# Mutating a nanobody against a Prevotella anti-sigma factor antagonist

The target is an anti-sigma factor antagonist from an unclassified Prevotella, and the sequence used here may be just one domain of the protein.

Target: MDFEVYQIGEQLDSFNSQEVQDGIKAIMDKGSNVVIDMTACDYISSTGLRVLLYSKKVTAAKGLNLYLVGVRDKVKDVMEVTGFNTFFESFSTMEECMEKVKE

The binder is a 121-residue nanobody, numbered sequentially along its chain rather than by an antibody scheme.

Starting design: QVQLVESGGGSVQAGGSLRLSCAASGVTLSKYFIGWFRQAPGKQREFVAAILPTNGYKYYADSVKGRFTITRDNAKNTMYLQMDSLKPEDTAVYYCNAERIINDYSVEVYWGQGTQVTVSS

Predicted structure:
Amino acid sequence: MDFEVYQIGEQLDSFNSQEVQDGIKAIMDKGSNVVIDMTACDYISSTGLRVLLYSKKVTAAKGLNLYLVGVRDKVKDVMEVTGFNTFFESFSTMEECMEKVKE
Amino acid sequence: QVQLVESGGGSVQAGGSLRLSCAASGVTLSKYFIGWFRQAPGKQREFVAAILPTNGYKYYADSVKGRFTITRDNAKNTMYLQMDSLKPEDTAVYYCNAERIINDYSVEVYWGQGTQVTVSS
């Protein structure tokens, strides 16, 4: 099962949301499933949440899967409080994600 | 016309306190992700604190946790940032921000013009 990893930097917000969205699109355009590595991400804004939701919708429309890895601390809390975590399959580590994807 | 207006900036010595205000018009702040960001000279704009629209959940950057307190007064449609135990590294222009997802393709994003905070050692 083919997938590619897109790594989010220290934050995902209105200043980098277009760059992130374009990077994820490039993966989908190759026909690969998407793993978004959020291990380094300490902050997500409403704009960033929209990018994740949009990417999930587009991958599903293409028959691809999108997974999150390493959602933690403040970002994990924000996603849980807003209910955004319910839209995504999320794994604590890349290793757990790779095992699930191979099933 | 949406307008966010910060006030309360100024100069203080290290260890001091300031309270920033962000008065909003044209939007109802309780419906938005609202927060404070700051930008020091030569650095990228960084997150400071935020309040979510759903249940008023608050969260803070690690660098200010325990020293800064964000609050919202819905009756006055105003957000505040109480800054205690200020350090020289808190010197920056502070911006208030309001954001809301409209749909899969668009968000509302509003910024104030900023207020300067200077902390002398």
């Amino acid at each position: 099962m083919d997938f590619e990893v897109y790594q989010i930097g220290e934050q995902l917000d209105s200043f980098n949301s277009q760059e992130v969205q374009d990077g994820i699109k490039a993966i989908m355009d190759k026909g690969s499933n998407v793993v978004i590595d959020m291990t380094a991400c300490d902050y997500i804004s409403s704009t960033g949440l929209r990018v994740l939701l949009y990417s999930k919708k587009v991958t599903a429309a293409k028959g691809l899967n999108l997974y999150l890895v390493g959602v933690r601390d403040k970002v994990k809390d924000v996603m849980e409080v807003t209910g955004f975590n319910t839209f995504f399959e999320s794994f604590s580590t890349m290793e757990e994600c790779m095992e699930k994807v191979k099933e | 016309q949406v307008q966010l207006v910060e006030s309360g900036g100024g100069s203080v010595q290290a260890g001091g306190s300031l309270r920033l205000s962000c008065a909003a018009s044209g939007v109802t702040l309780s419906k938005y992700f609202i927060g404070w960001f700051r930008q020091a000279p030569g650095k990228q704009r960084e997150f400071v604190a935020a309040i979510l629209p759903t249940n008023g959940y608050k969260y803070y950057a690690d660098s200010v946790k325990g020293r800064f307190t964000i609050t919202r007064d819905n009756a006055k449609n105003t957000m505040y940032l109480q800054m205690d135990s200020l350090k020289p590294e808190d010197t920056a222009v502070y911006y208030c921000n309001a954001e809301r997802i409209i749909n899969d393709y668009s968000v509302e994003v509003y910024w104030g013009q900023g207020t300067q905070v200077t902390v002398s050692s």

The site on the target has a loop portion, including F15, Y43, I44 and S45, and two helical stretches, one from S46 to V58 and the other from K74 to F84. All three CDR loops of the nanobody touch it, as do several framework residues.

Every structure and outcome here is computed, and none is measured. Each step makes one mutation in the baseline, the best design so far, and is judged against it.

## Step 1: D104W

In the binder's CDR3, D104 forms a salt bridge with target K57 and hydrogen-bonds to R50 through its own backbone. Replacing it with tryptophan is predicted to boost binding, and W104 joins the baseline.

The salt bridge goes, but the backbone bond stays, and the ring lies against L53, Y54 and K57. Covering more of this helix probably outweighs the lost charge pair.

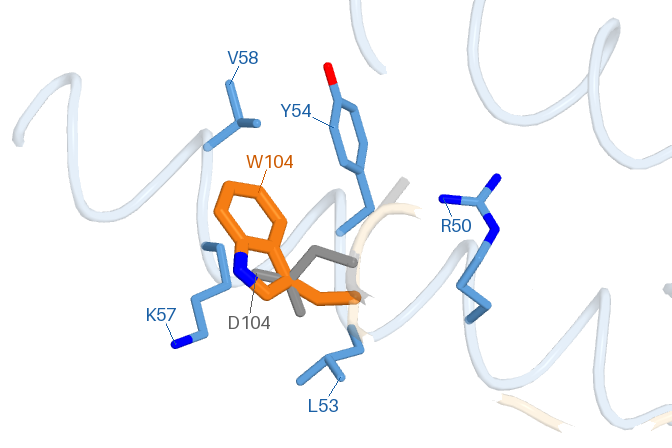
D104W beside target R50, L53, Y54, K57 and V58, with the old side chain gray, the new one orange and target residues blue. Only one of the repeated predictions is pictured each time, with dashes for its possible hydrogen bonds; a bond that most other predictions lack is treated as absent in the text.

## Step 2: E99H

E99, also in CDR3, hydrogen-bonds to target S45 and T47 and to the backbone of S46 and T47. Histidine here is predicted to be very harmful.

The variant has no reliable docked structure, so its contacts are unknown. Backbone NH groups at the start of a helix are natural partners for a carboxylate, and histidine is probably a poor substitute.

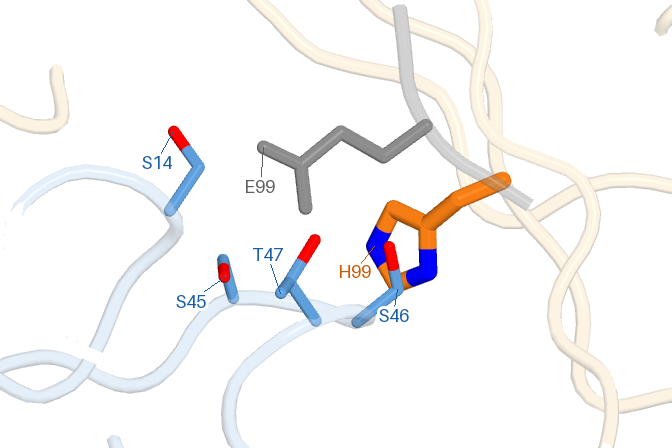
E99H with target S14, S45, S46 and T47.

## Step 3: E99I

The same glutamate, with its bonds to target S45, S46 and T47, now becomes isoleucine. This is expected to hurt badly.

Again the model cannot place the binder with confidence. An isoleucine side chain makes no hydrogen bonds, so it would presumably leave this polar patch unsatisfied.

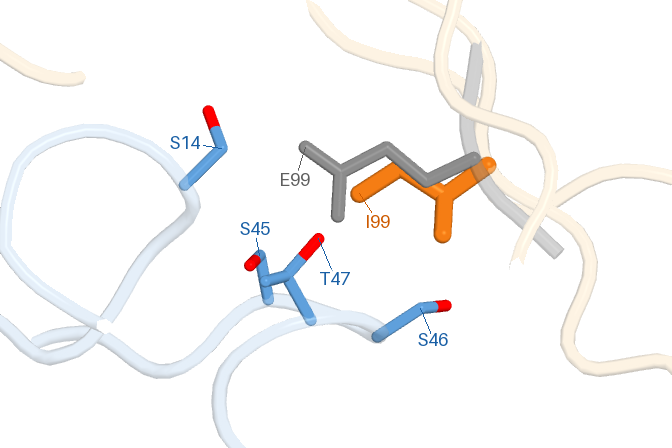
E99I laid onto the earlier design's pose, near target S14, S45, S46 and T47.

## Step 4: W104E

Glutamate replaces the binder tryptophan that rests on target L53, Y54 and K57. Predicted binding is about the same, and W104 stays.

E104 gives up Y54 but still touches L53, keeps the backbone bond to R50 and restores the salt bridge to K57. Being longer than the original aspartate, it seems able to combine packing with charge pairing.

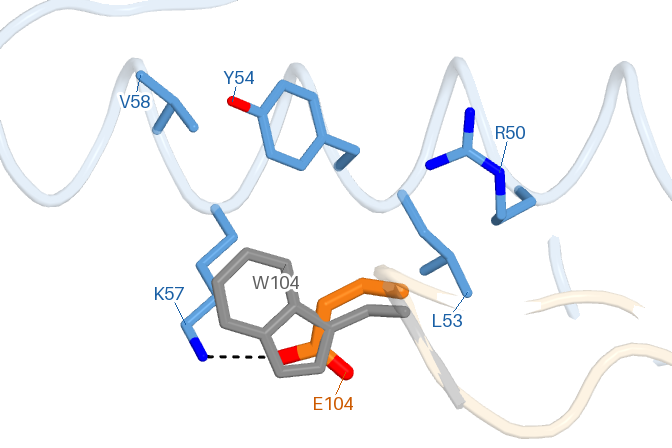
W104E with target R50, L53, Y54, K57 and V58.

## Step 5: N55V

N55 in CDR2 only grazes target V81. A valine in its place is predicted to be harmless, with no gain to carry forward.

V55 is just as peripheral, which likely explains the indifference. Elsewhere, binder Y59 loses its hydrogen bond to the I44 backbone at no evident cost.

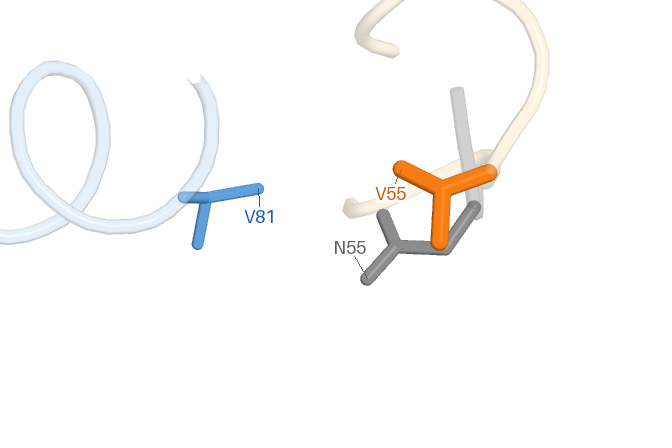
N55V near target V81.

## Step 6: Y59M

Besides bonding to the I44 backbone in the baseline, CDR2's Y59 sits against target Y43, K74 and V78. Methionine is expected neither to help nor to hurt, so tyrosine remains.

M59 touches the same three side chains without the hydrogen bond, while binder Y57 slips off V81. Nonpolar contact appears to matter more here than the tyrosine hydroxyl.

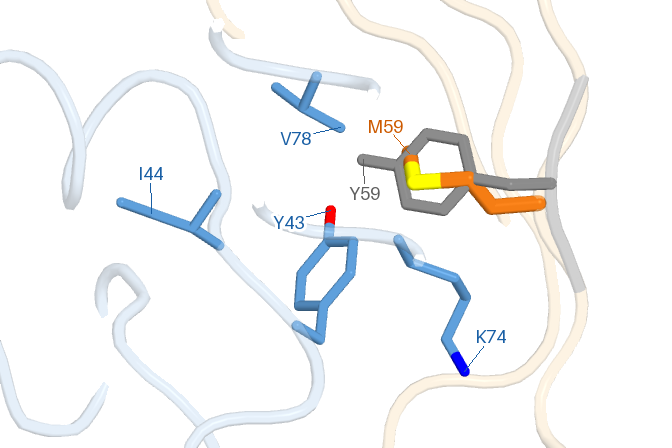
Y59M with target Y43, I44, K74 and V78.

## Step 7: V107I

V107 in CDR3 nestles against target S46, T47 and R50. Enlarging it to isoleucine is predicted to diminish binding.

I107 keeps those partners, but binder I101 loses touch with L49. The extra carbon may nudge the loop out of a snug fit.

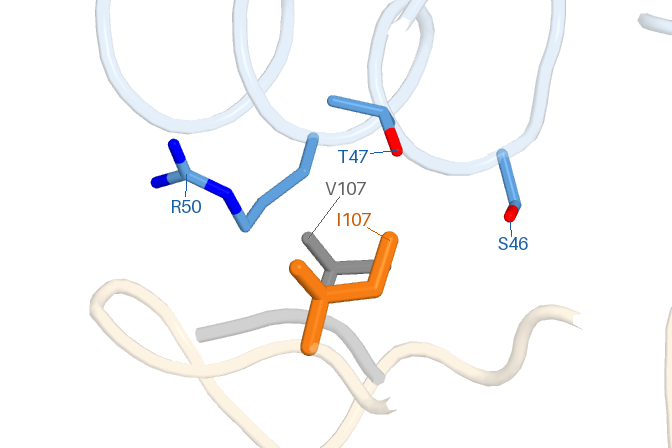
V107I with target S46, T47 and R50.

## Step 8: Y59L

Leucine now replaces Y59, which contacts target Y43, K74, V78 and the backbone of I44. The mutation is predicted to be helpful, and the baseline now carries L59 along with W104.

In this model L59 touches only K74 and V78. A compact, branched side chain may fit that surface well, though the contacts alone do not explain why it beats both tyrosine and methionine.

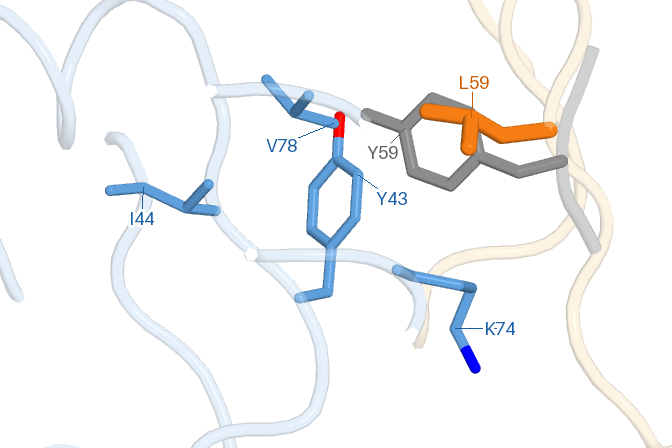
Y59L with target Y43, I44, K74 and V78.

## Step 9: Y57V

CDR2's Y57 hydrogen-bonds to target D77 and leans on both D77 and V81. Swapping in valine is predicted to diminish binding sharply.

V57 hardly reaches V81 and loses D77 altogether, and binder L59 comes away from V78. Tyrosine's length and hydroxyl probably help hold CDR2 against this helix, although the swap cannot separate their roles.

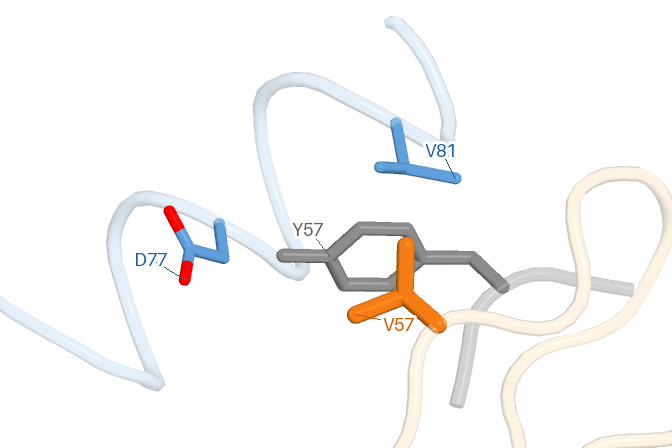
Y57V with target D77 and V81.

## Step 10: L52I

L52, another CDR2 residue, covers target V78 and V81. With its isomer isoleucine, predicted binding is essentially unchanged, and leucine is kept.

I52 holds on to V78 but not V81. Either branched side chain apparently serves this greasy patch.

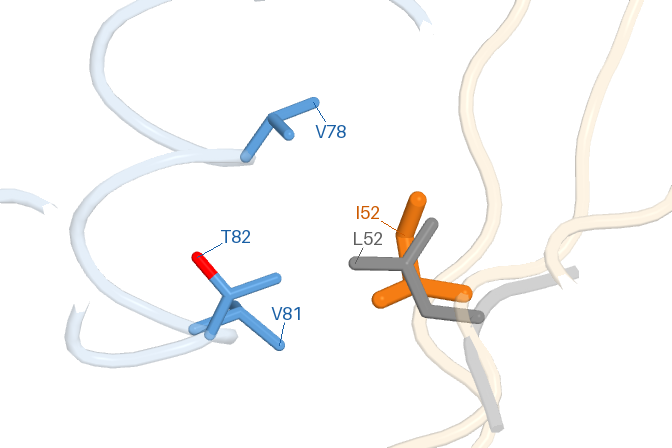
L52I with target V78, V81 and T82.

## Step 11: I101H

I101 in CDR3 fits among target S46, L49, R50 and F84. Histidine at this position is expected to hurt a great deal.

H101 makes side-chain and backbone hydrogen bonds to S46 and still meets R50 and F84. However, it loses L49, and binder E99 drops a bond to S46 that it has in the baseline. The new bonds probably cannot pay for putting a polar ring in a largely hydrophobic spot.

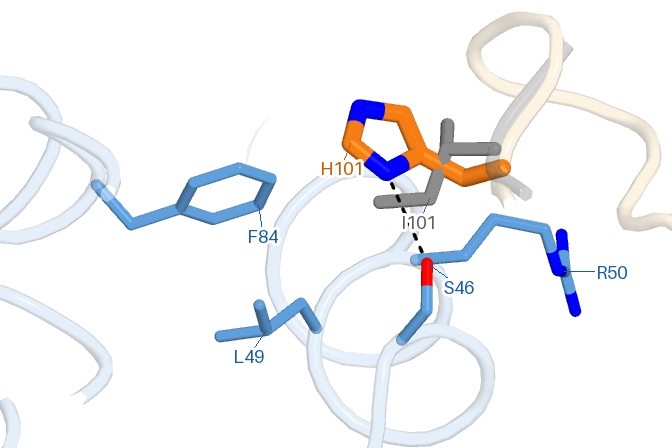
I101H with target S46, L49, R50 and F84.

## Step 12: E99D

In the current baseline, E99 bonds to the side chains of target S45, S46 and T47 and to the backbone of the latter two. Aspartate, with the same charge and one carbon fewer, is predicted to be harmful, though less so than histidine or isoleucine.

D99 retains the three side-chain partners and adds packing and a bond from its own backbone to S46. It no longer bonds to the target's backbone, which suggests that reach matters as well as charge.

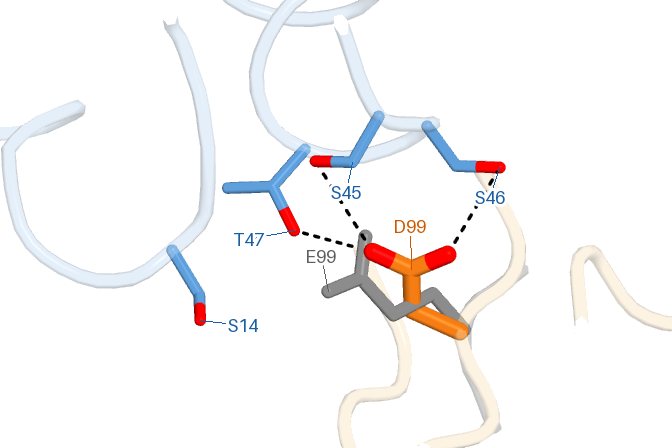
E99D with target S14, S45, S46 and T47.

## Step 13: E99N

Asparagine takes E99's place facing target S45, S46 and T47. A large drop in binding is predicted.

No dependable pose emerges. Since the similarly sized aspartate does dock, the negative charge looks important: all three substitutes without it fare far worse than glutamate.

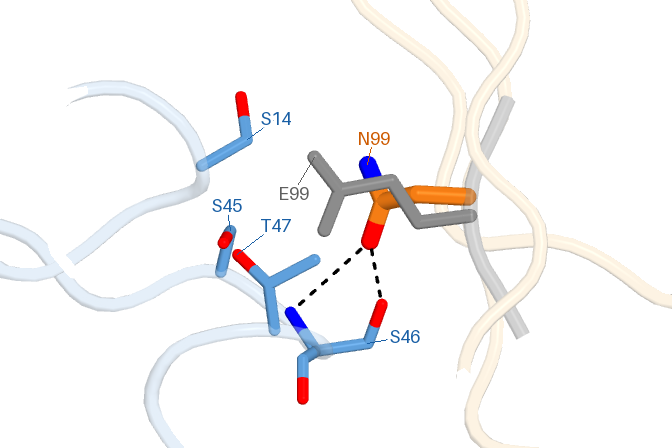
E99N with target S14, S45, S46 and T47.

## Step 14: S106E

S106 in CDR3 just brushes target R50. Mutating it to glutamate is predicted to be harmless but no improvement, so serine stays.

E106 also only brushes R50 and forms no salt bridge. Having opposite charges nearby is apparently not enough.

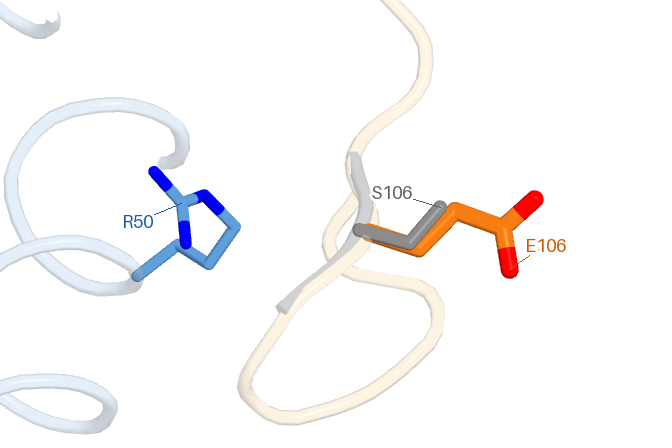
S106E near target R50.

## Step 15: W104Q

Binder W104, spread across target L53, Y54 and K57, becomes glutamine. The change is expected to hurt.

Q104 keeps L53, Y54 and the backbone bond to R50 but loses K57, and binder E99 loses a bond to S46. The two best residues here, tryptophan and glutamate, engage both L53 and K57, whereas aspartate and glutamine each miss one. Spanning the pair may be what counts.

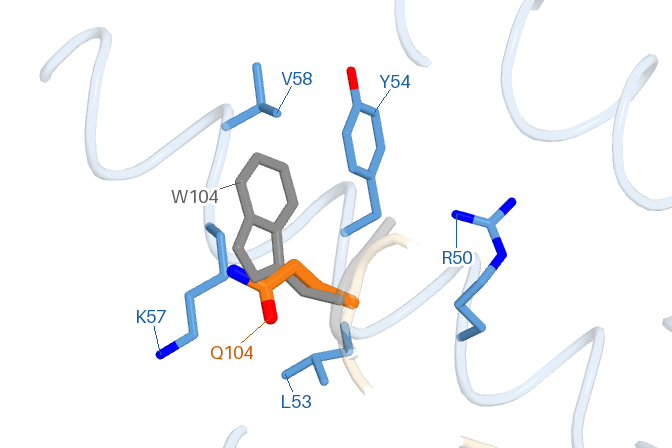
W104Q with target R50, L53, Y54, K57 and V58.

## Step 16: F33E

In the baseline, F33 of CDR1 presses on target S46, L49, V78 and T82. Glutamate here is predicted to boost binding greatly, and E33 enters the baseline.

E33 trades the ring's packing for hydrogen bonds to Y43, S46 and the S46 backbone, plus contact with S45. Binder E99 gives up its bond to the S46 side chain but keeps the rest. The start of this helix seems to offer enough hydrogen-bond donors for a second carboxylate.

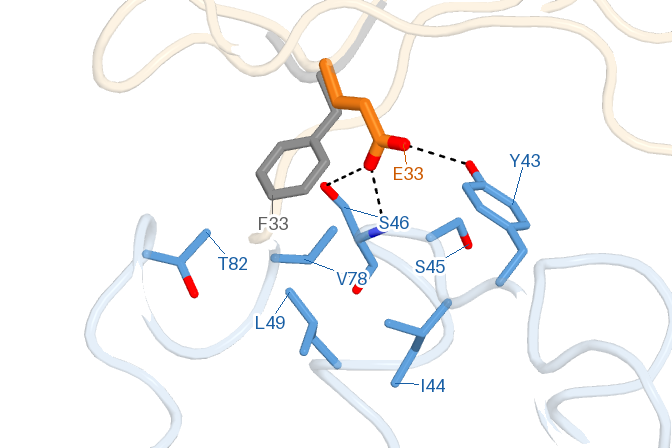
F33E with target Y43, I44, S45, S46, L49, V78 and T82.

## Step 17: E33N

Asparagine replaces E33, the binder residue now tied to target Y43, S45 and S46. This is predicted to be harmful.

N33 manages only a hydrogen bond to S46, and binder L59 loses the contact with Y43 that it makes in this baseline. A shorter, neutral side chain probably cannot sustain glutamate's network.

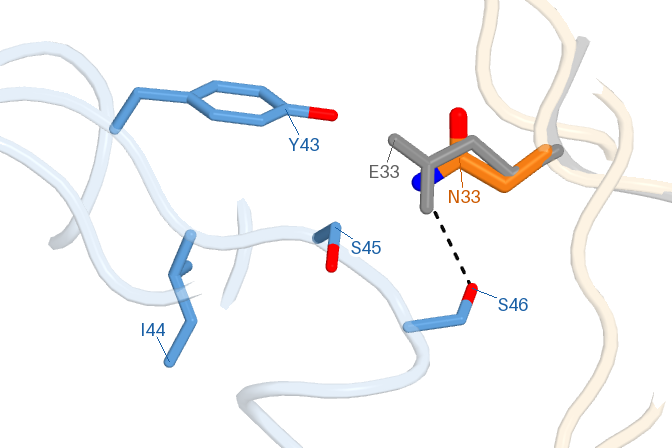
E33N with target Y43, I44, S45 and S46.

## Step 18: R100K

R100 in CDR3 makes only glancing contact with target S46. Lysine is expected to make no real difference, and arginine is retained.

K100 keeps the positive charge and is equally remote, so there is probably little to gain or lose.

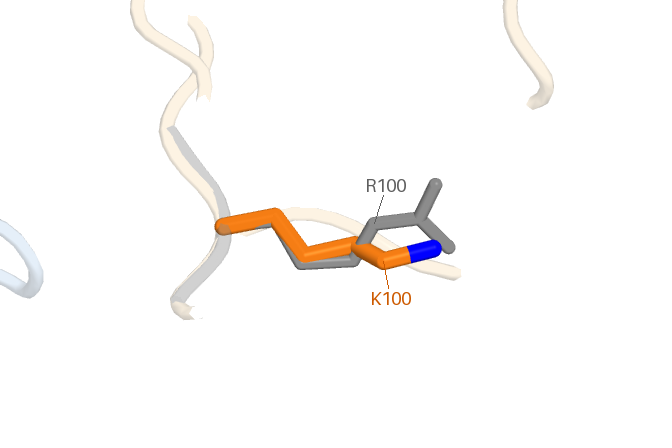
R100K, with no target residue close enough to be drawn.

## Step 19: L59A

Binder L59, at this point resting on target Y43 and V78, is trimmed to alanine. The predicted loss of binding is large.

A59 touches only K74, and binder A50 picks up a contact with Y43 without making up the loss. Tyrosine, methionine and leucine all reach V78, so the position likely needs enough nonpolar bulk to do so.

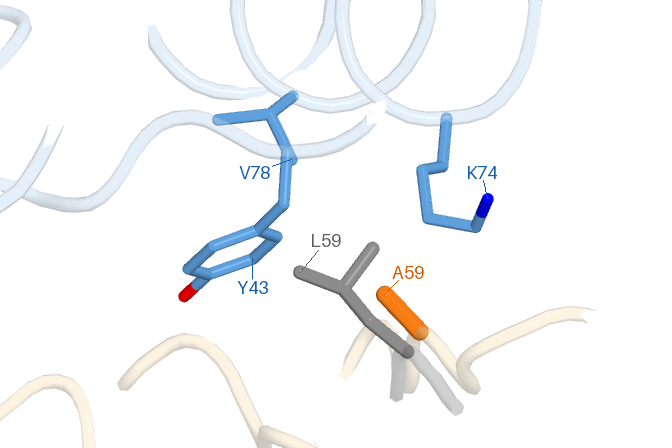
L59A with target Y43, K74 and V78.

## The resulting design

The best design carries F33E + Y59L + D104W. It has a confidently modelled interface and is predicted to bind far better than the starting nanobody.

Final design: QVQLVESGGGSVQAGGSLRLSCAASGVTLSKYEIGWFRQAPGKQREFVAAILPTNGYKLYADSVKGRFTITRDNAKNTMYLQMDSLKPEDTAVYYCNAERIINWYSVEVYWGQGTQVTVSS

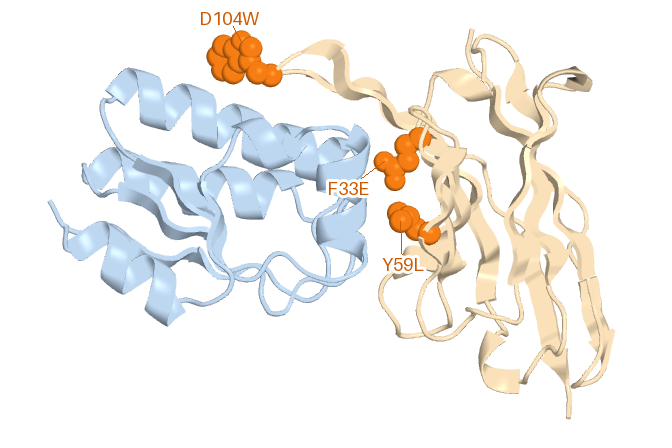
The whole final complex, with the target pale blue, the binder pale orange and the side chains that differ from the start as orange spheres.

## What this target wants

Above all, the predictions favor glutamates at binder positions 33 and 99, hydrogen-bonding to the target's Y43 to T47 stretch, backbone included. Neutral replacements are disfavored at both, and even aspartate falls short at 99.

Around that polar center, they favor well-fitted packing: isoleucine at 101 against L49 and F84, valine at 107, and tryptophan or glutamate at 104 to span L53 and K57. Facing the other helix, they prefer tyrosine at 57 for D77 and V81, leucine at 59, and leucine or isoleucine at 52 for V78. The binder's framework adds F37 and F47 on Y43, R45 and W111 on F15, and a salt bridge from D62 to K74, none of them tested by mutation.

The models argue against small side chains at 57 and 59, histidine at 101, glutamine at 104 and extra bulk at 107. The swaps tried at the fringe positions 55, 100 and 106 leave predicted binding about where it was.